The binder covers one face of the β-sheet of small ribosomal subunit protein bS6 from the PVC group, along with an edge strand and a neighbouring loop. Hydrophobic side chains lie across this surface, bordered by lysines and arginines.

Target sequence: MKALYEGLFIFPETLSEEDLDQAIDAVKTELEKLEGSLESSTRLGKRSFARPMKKKKAGIYAIIMFRMDGLKIPAFKHRLKLATNVFRAQFVKKEESEIAQEA

The starting minibinder, 81 residues long: QRLRELFIRQFRELLEEQGIEASPESIERAADIFFNSEDPSFPVFRESDLGFPPSYSEEDKREFKIAFNEFTSEFEEELRQ

In silico complex, binder last:
């Protein structure tokens, strides 16, 4: 059974709205190649990093809810690093009351 | 270990600077996730691993997780020099 993940993605601040659309579409494509699916995306907008001493920079933040076999997460990370403009991503496995294995 | 204490202190400071609600337990659990992760740049964990108080809204949880992602990126780079 596939698990539900909350992906907290950071994209480069330089992306236009169209570039961001394409970057999210690329994430969806990589999910589908691994037999996963994108369930939703929520754009949080541009945010400045809180630690300005290192660099003055911002990123574009999005939350992407997706389903995938957890064993394929390492491959998904690899594909993201090669095929998309993702700066960083955090994957939070969501616990659902109905996740109990039925099959 | 001493790095875990540094992580906790610095992460708490970041959260305070951004005005993000954070329980001491959730900060400690974030440190545990970071130091036990095989790939801290792209961590994978369960939401329950953060031990959020029941009073947290979904937005509170989201803000914490976003800050956690930002902080671990910067902290990992400092360790690499």
């Amino acid at each position: 059974m596939k698990a539900l993940y909350e992906g907290l993605f950071i994209f480069p601040e330089t992306l236009s709205e169209e570039d961001l659309d394409q970057a999210i579409d690329a994430v969806k494509t990589e999910l589908e190649k691994l037999e996963g699916s994108l369930e939703s995306s929520t754009r949080l907008g541009k945010r400045s990093f809180a630690r300005p001493m290192k660099k003055k920079k911002a990123g574009i933040y999005a939350i992407i809810m997706f389903r995938m076999d957890g064993l394929k997460i390492p491959a998904f990370k690899h594909r993201l690093k090669l095929a998309t403009n993702v700066f960083r991503a955090q994957f939070v496995k969501k616990e659902e009351s109905e996740i109990a294995q039925e099959a | 270990q001493r790095l875990r204490e540094l992580f906790i202190r610095q992460f708490r400071e970041l959260l305070e600077e951004q005005g993000i609600e954070a329980s001491p337990e959730s900060i400690e659990r974030a440190a545990d996730i970071f130091f036990n992760s095989e790939d801290p740049s792209f961590p994978v964990f369960r939401e329950s691993d953060l031990g959020f108080p029941p009073s947290y809204s979904e937005e509170d949880k989201r803000e914490f997780k976003i800050a956690f992602n930002e902080f671990t990126s910067e902290f990992e780079e400092e360790l690499r020099q």

The binder pairs a short strand with target Phe91 and Lys93, lays its third helix across the sheet, and reaches the loop at target Ala50 with its first helix. All structures and effects here come from comparing computed models, not from measurement. Every replacement is in the binder, and each candidate is compared with its parent, the best design so far.

## Candidate 1

Together, p.Glu63Gln and p.Glu77Phe in helix 3 leave predicted affinity about the same. Gln63 turns a salt bridge with target Arg47 into a hydrogen bond, so the charge seems dispensable. Phe77 finds no lasting partner. The parent stays.

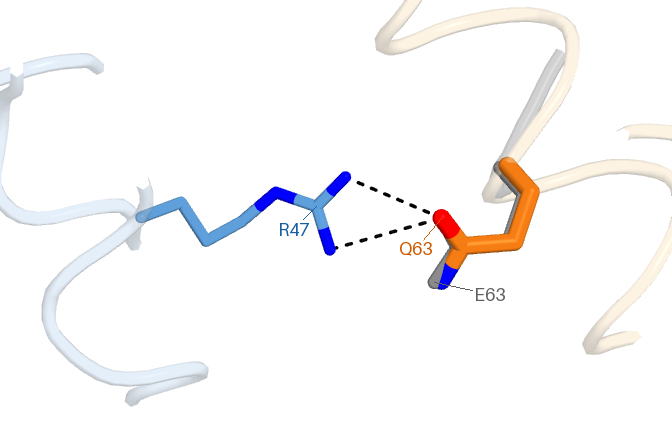
p.Glu63Gln beside target Arg47, with the old side chain gray, the new one orange and target residues blue. Dashes in these pictures mark polar contacts in a single prediction; the text follows the consensus of the predictions, so the two can differ.

## Candidate 2

With p.Glu47Thr just after the strand and p.Lys65Asn in helix 3, predicted affinity holds level. Their salt bridges to target Lys94 and Glu6 disappear, but so do like-charge approaches to the same pair, and binder Arg62 picks up target Glu6. These effects may cancel. Neither is kept.

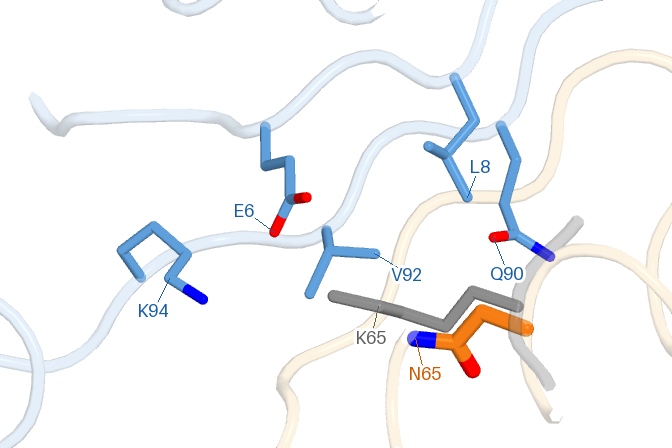
p.Lys65Asn with target Glu6, Leu8, Gln90 and Lys94.

## Candidate 3

Combining p.Val44Asp, p.Glu47Ile, p.Asn69Tyr and p.Glu74Asp brings a large predicted loss, and the set is discarded. The binder cannot be placed reliably. In the parent, strand residue Val44 rests against target Phe91, where a carboxylate would plausibly be costly, but no single replacement can be blamed.

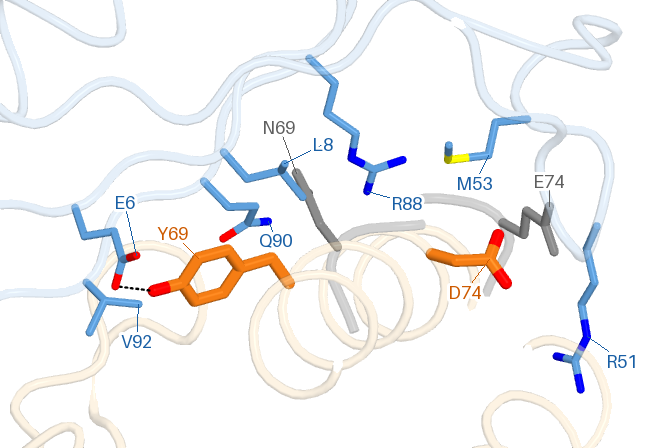
p.Asn69Tyr and p.Glu74Asp with target Leu8, Arg51, Arg88 and Gln90.

## Candidate 4

Predicted affinity is lower with p.Leu14Ser, p.Lys65Gln, p.Phe68Val and p.Glu74Leu, so the parent stands. These helix replacements remove a leucine that touches target Ala50 and the charges that pair with target Glu6 and Arg51. The modelled complex is too uncertain to show which matters.

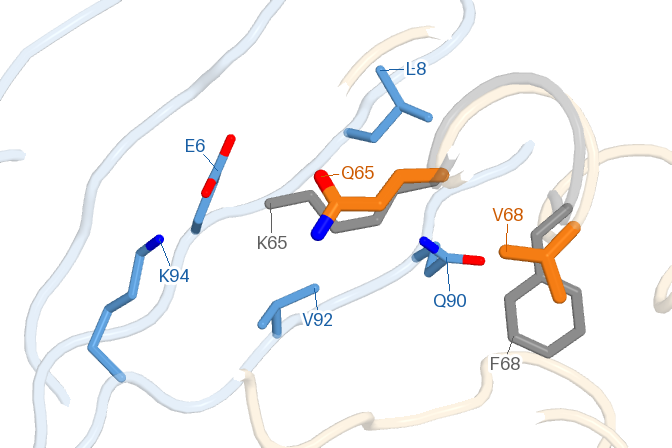
p.Lys65Gln and p.Phe68Val near target Glu6, Gln90 and Lys94.

## Candidate 5

In helix 1, p.Gln10Tyr makes no appreciable difference to predicted affinity and is set aside. Neither side chain engages the target consistently, so the ring apparently adds no useful surface.

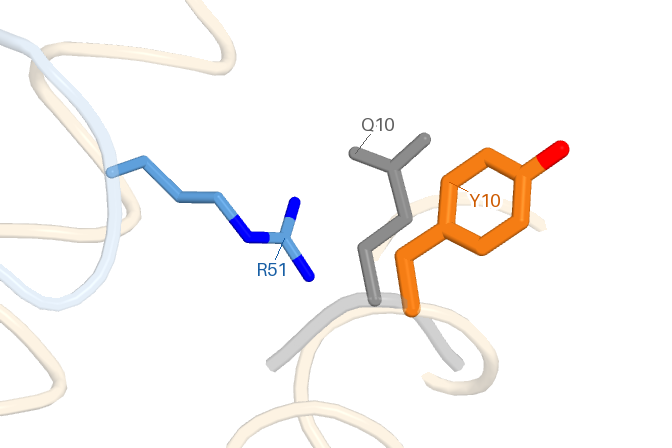
p.Gln10Tyr with target Arg51.

## Candidate 6

For p.Phe42Gln, in the loop before the strand, predicted affinity is essentially unchanged. The ring lies among target Lys77, Lys81, Arg88, Ala89 and Phe91. Glutamine keeps the Lys77 contacts and hydrogen-bonds to the Ala89 backbone, perhaps offsetting the lost packing. The binder retains Phe42.

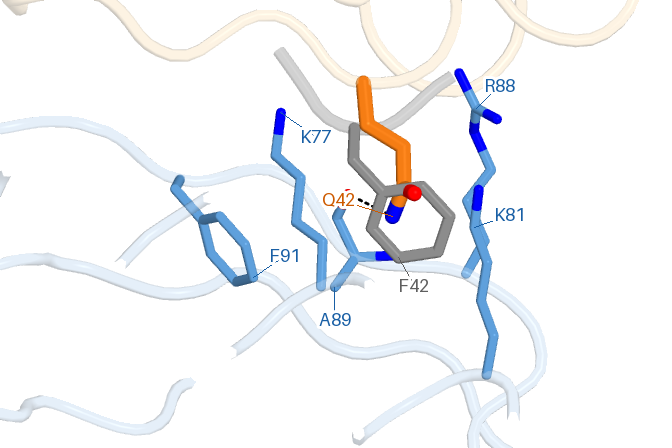
p.Phe42Gln among target Lys77, Lys81, Arg88, Ala89 and Phe91.

## Candidate 7

The pair p.Gln18Tyr and p.Glu70Phe, in helices 1 and 3, gives neither a predicted gain nor a loss and is not retained. Both rings meet target Phe49, but the hydrogen bond from binder Glu70 to target Tyr61 goes, as do salt bridges elsewhere. It looks like an even trade.

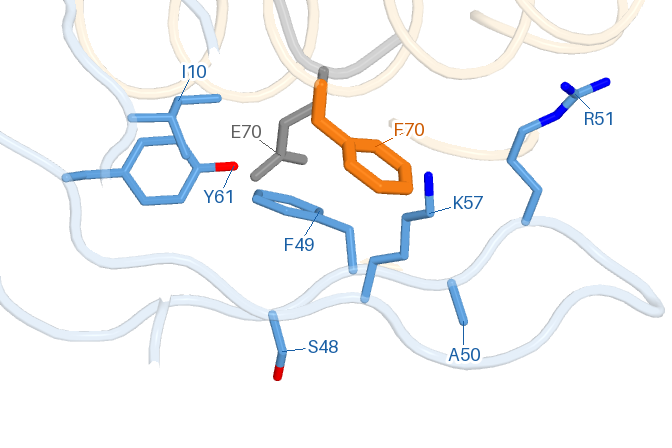
p.Glu70Phe with target Phe49, Ala50, Arg51 and Tyr61.

## Candidate 8

On the strand, p.Arg46Asp produces a predicted gain and becomes the parent. Aspartate still lies against target Lys93 but gives up arginine's salt bridge to target Glu95. Meanwhile binder Val44 reaches target Ile73, and binder Glu58 pairs with target Lys94. An acid probably suits this lysine-rich edge better than another positive charge.

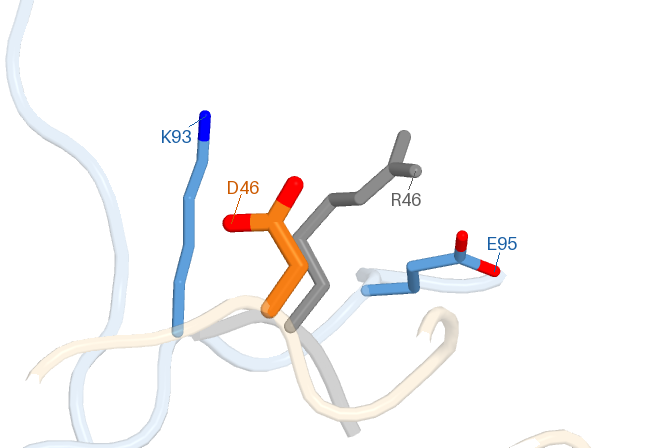
p.Arg46Asp beside target Lys93 and Glu95.

## Candidate 9

Shortening a helix 1 acid through p.Glu17Asp leaves predicted affinity much as it is. Aspartate no longer reaches target Arg51, suggesting that this salt bridge contributes little. The binder keeps Glu17.

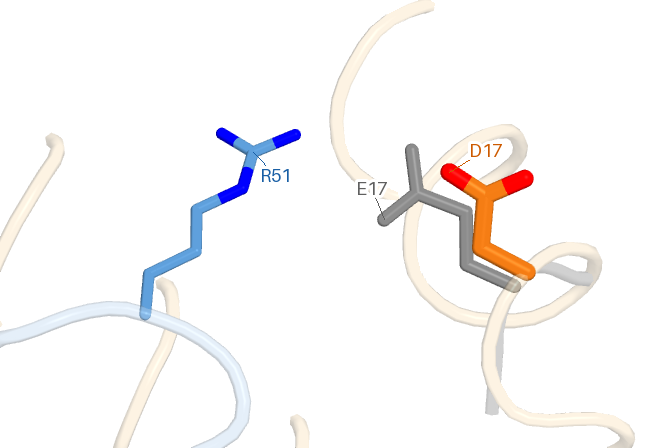
p.Glu17Asp with target Arg51.

## Candidate 10

Predicted affinity is far lower with p.Gln18Tyr, p.Val44Asn, p.Phe45Met and p.Asn69Tyr, and none is kept. No dependable binding geometry emerges. As in candidate 3, a polar residue displaces the valine facing target Phe91 while a bulky tyrosine enters binder position 69. Either could be disruptive, but they are not separated here.

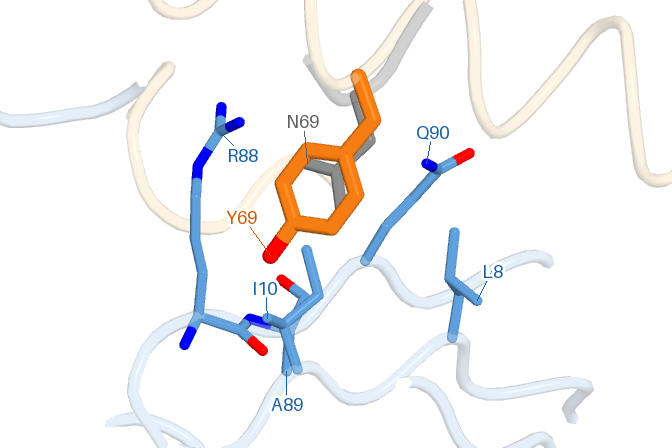
p.Asn69Tyr with target Leu8, Ile10, Arg88 and Gln90.

## Candidate 11

Introducing p.Glu47Gln and p.Phe68Leu gives a predicted loss, leaving the parent in place. Gln47 reduces the salt bridge with target Lys94 to a hydrogen bond, Leu68 settles against target Gln90, and helix 1 loses contacts with target Ala50 and Arg51. Candidate 2 tolerates losing the same acid, so charge alone is a doubtful explanation.

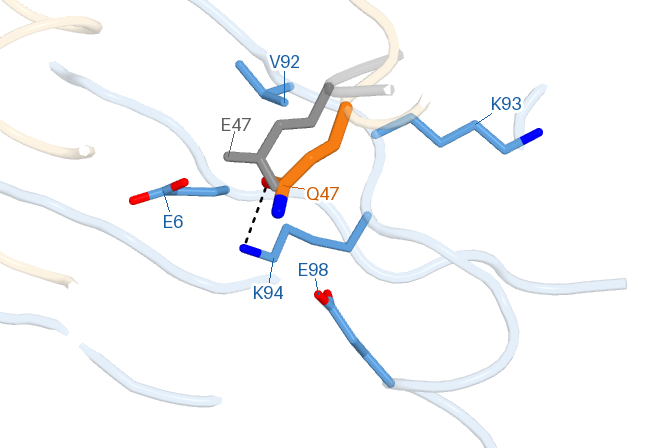
p.Glu47Gln with target Glu6, Val92, Lys93 and Lys94.

## Candidate 12

Midway along helix 3, p.Asn69Val is neutral for predicted affinity and is not adopted. Valine exchanges hydrogen bonds to target Arg88 for nonpolar contact with target Leu8, so this site apparently does not require a polar residue.

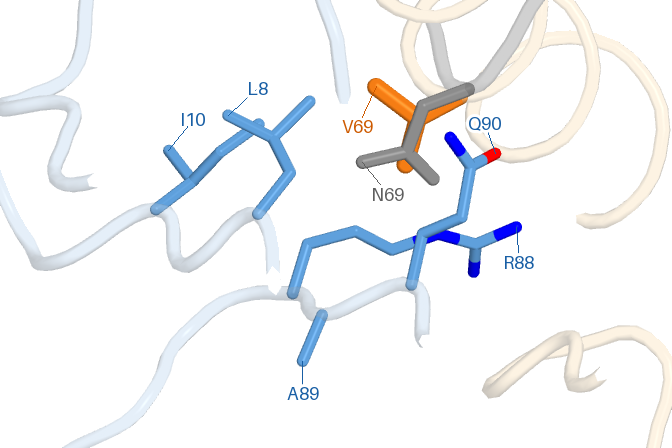
p.Asn69Val with target Leu8, Ile10, Arg88 and Gln90.

## Candidate 13

Further along that helix, p.Ser73Phe and p.Glu77Arg leave predicted affinity comparable to the parent's. Both now lean on target Lys54, while binder Glu70 loses touch with target Met53. Extra bulk against this loop seems to offer little, and neither is carried forward.

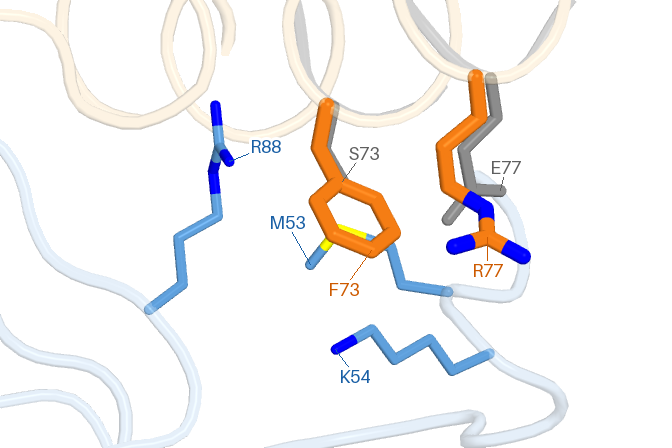
p.Ser73Phe and p.Glu77Arg near target Met53, Lys54 and Arg88.

## Candidate 14

Predicted affinity stays level with p.Glu63Trp. The indole lies against target Arg47 in place of the salt bridge, again suggesting a permissive helix position. The parent is unchanged.

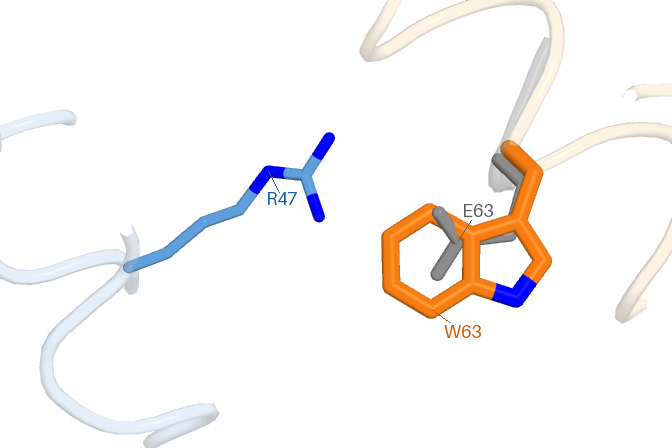
p.Glu63Trp beside target Arg47.

## Candidate 15

With p.Ser41Ala, p.Asn69Ile, p.Glu74Trp and p.Glu77Asp, predicted affinity is higher, and all four pass into the parent. On helix 3, Ile69 trades hydrogen bonds to target Arg88 for packing across target Ile10, Arg88, Ala89 and Gln90. Trp74 lies against target Arg51, which the glutamate only grazes, and Asp77 hydrogen-bonds to the backbone of target Lys54. In the binder loop, Ala41 preserves a backbone bond to target Arg88. Better helix packing is a plausible cause, although the credit cannot be divided.

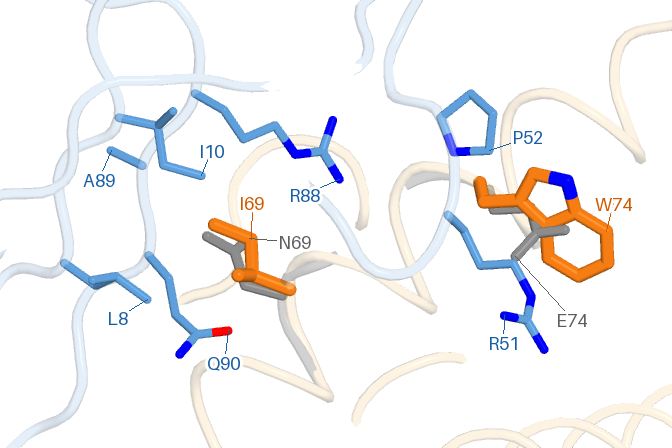
p.Asn69Ile and p.Glu74Trp with target Ile10, Arg51, Pro52, Arg88 and Gln90.

## Candidate 16

The strand replacement p.Val44Ala causes a large predicted loss and is rejected. Valine fits among target Ile73, Lys77 and Phe91, whereas alanine holds none of them, and binder Asp39 also loses its salt bridge to target Lys77. Such a cost for two methyl groups suggests that valine anchors this segment.

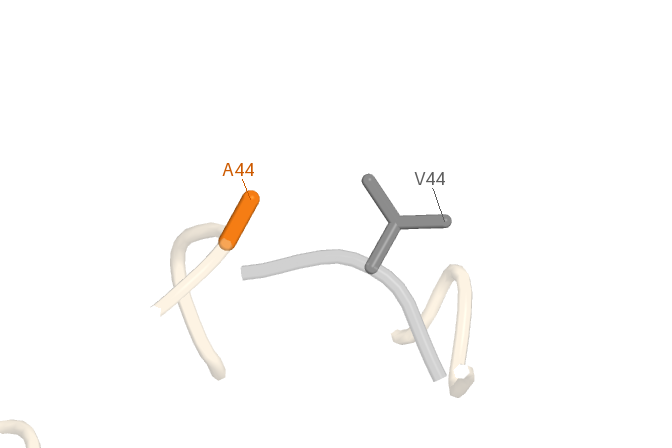
p.Val44Ala, with the old binder overlaid on the new pose and no target residue near enough to draw.

## Candidate 17

Pairing p.Phe45Leu with p.Glu70Tyr makes predicted affinity much lower, so both are dropped. Leu45 preserves the strand pairing and the contacts with target Gln90 and Val92. Tyr70 stays on target Phe49 but loses glutamate's contact with target Met53 and its hydrogen bonds to target Tyr61 and the Ala50 backbone. Candidate 7 tolerates a ring at binder position 70, so the smaller side chain at 45 may matter, though its contacts do not show why.

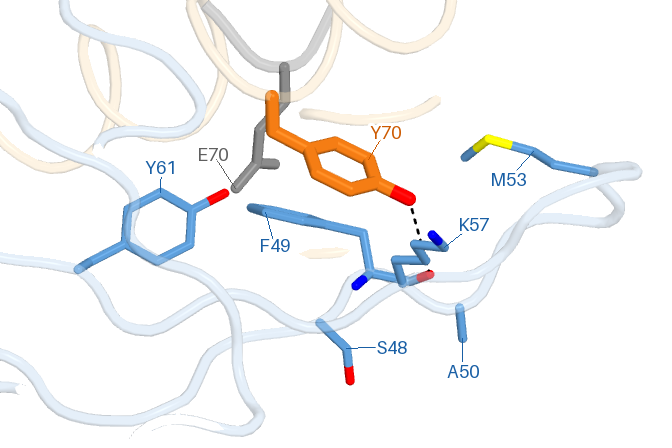
p.Glu70Tyr with target Phe49, Ala50, Met53 and Tyr61.

## Candidate 18

In helix 3, p.Arg62Leu and p.Ser73Gly yield a predicted gain and define the new parent. Leucine keeps arginine's contact with target Ile63 without bringing a charge to it. Glycine largely withdraws from target Met53 and Arg88, while binder Glu70 gains packing against target Tyr61, and binder Phe42 against target Lys81 and Val86. A better hydrophobic match or a small reseating of the binder could be responsible.

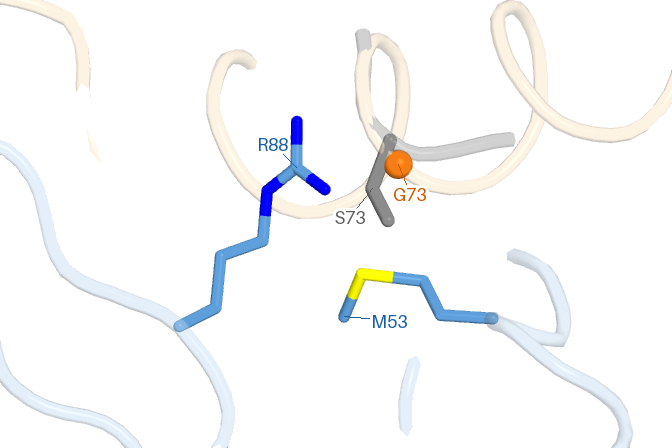
p.Ser73Gly with target Met53 and Arg88.

## Candidate 19

In helix 2, p.Glu25Ala has no evident effect on predicted affinity and is not kept. Neither residue makes a persistent contact with the target.

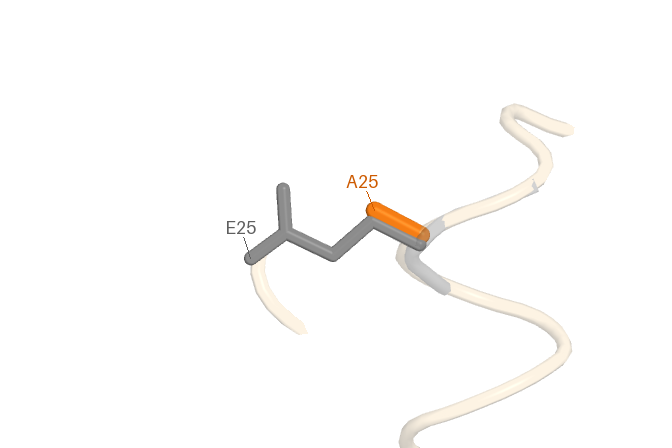
p.Glu25Ala, with no target residue close enough to show.

## What this surface asks of a binder

The best design is candidate 18, whose predicted affinity is far higher than the starting binder's. It carries p.Ser41Ala, p.Arg46Asp, p.Arg62Leu, p.Asn69Ile, p.Ser73Gly, p.Glu74Trp and p.Glu77Asp.

Final sequence: QRLRELFIRQFRELLEEQGIEASPESIERAADIFFNSEDPAFPVFDESDLGFPPSYSEEDKLEFKIAFIEFTGWFEDELRQ

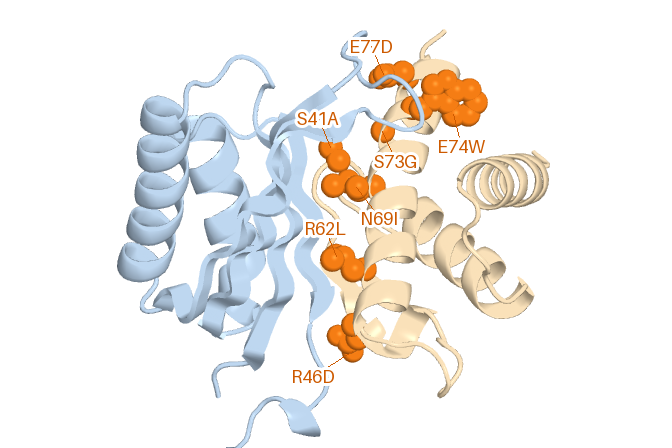
The final complex, with the target pale blue, the binder pale orange and side chains that differ from the start as orange spheres.

The predictions favor a binder strand paired with target Phe91 and Lys93. The clearest evidence, from single replacements, supports a branched hydrophobic Val44 against target Ile73 and Phe91, and aspartate over arginine at binder position 46. Binder Phe45, Glu47 and Glu70 are prudent to keep, although each changes only in combination.

On helix 3, the favored arrangement has aliphatic residues at 62 and 69 over the sheet, glycine at 73, tryptophan at 74 against target Arg51, and aspartate at 77 near the target loop's backbone. These preferences come from grouped replacements. Binder positions 10, 17, 25 and 63 appear tolerant. The predictions argue most directly against shrinking binder Val44 and, less certainly, against making it polar, trimming Phe45 or putting tyrosine at 69.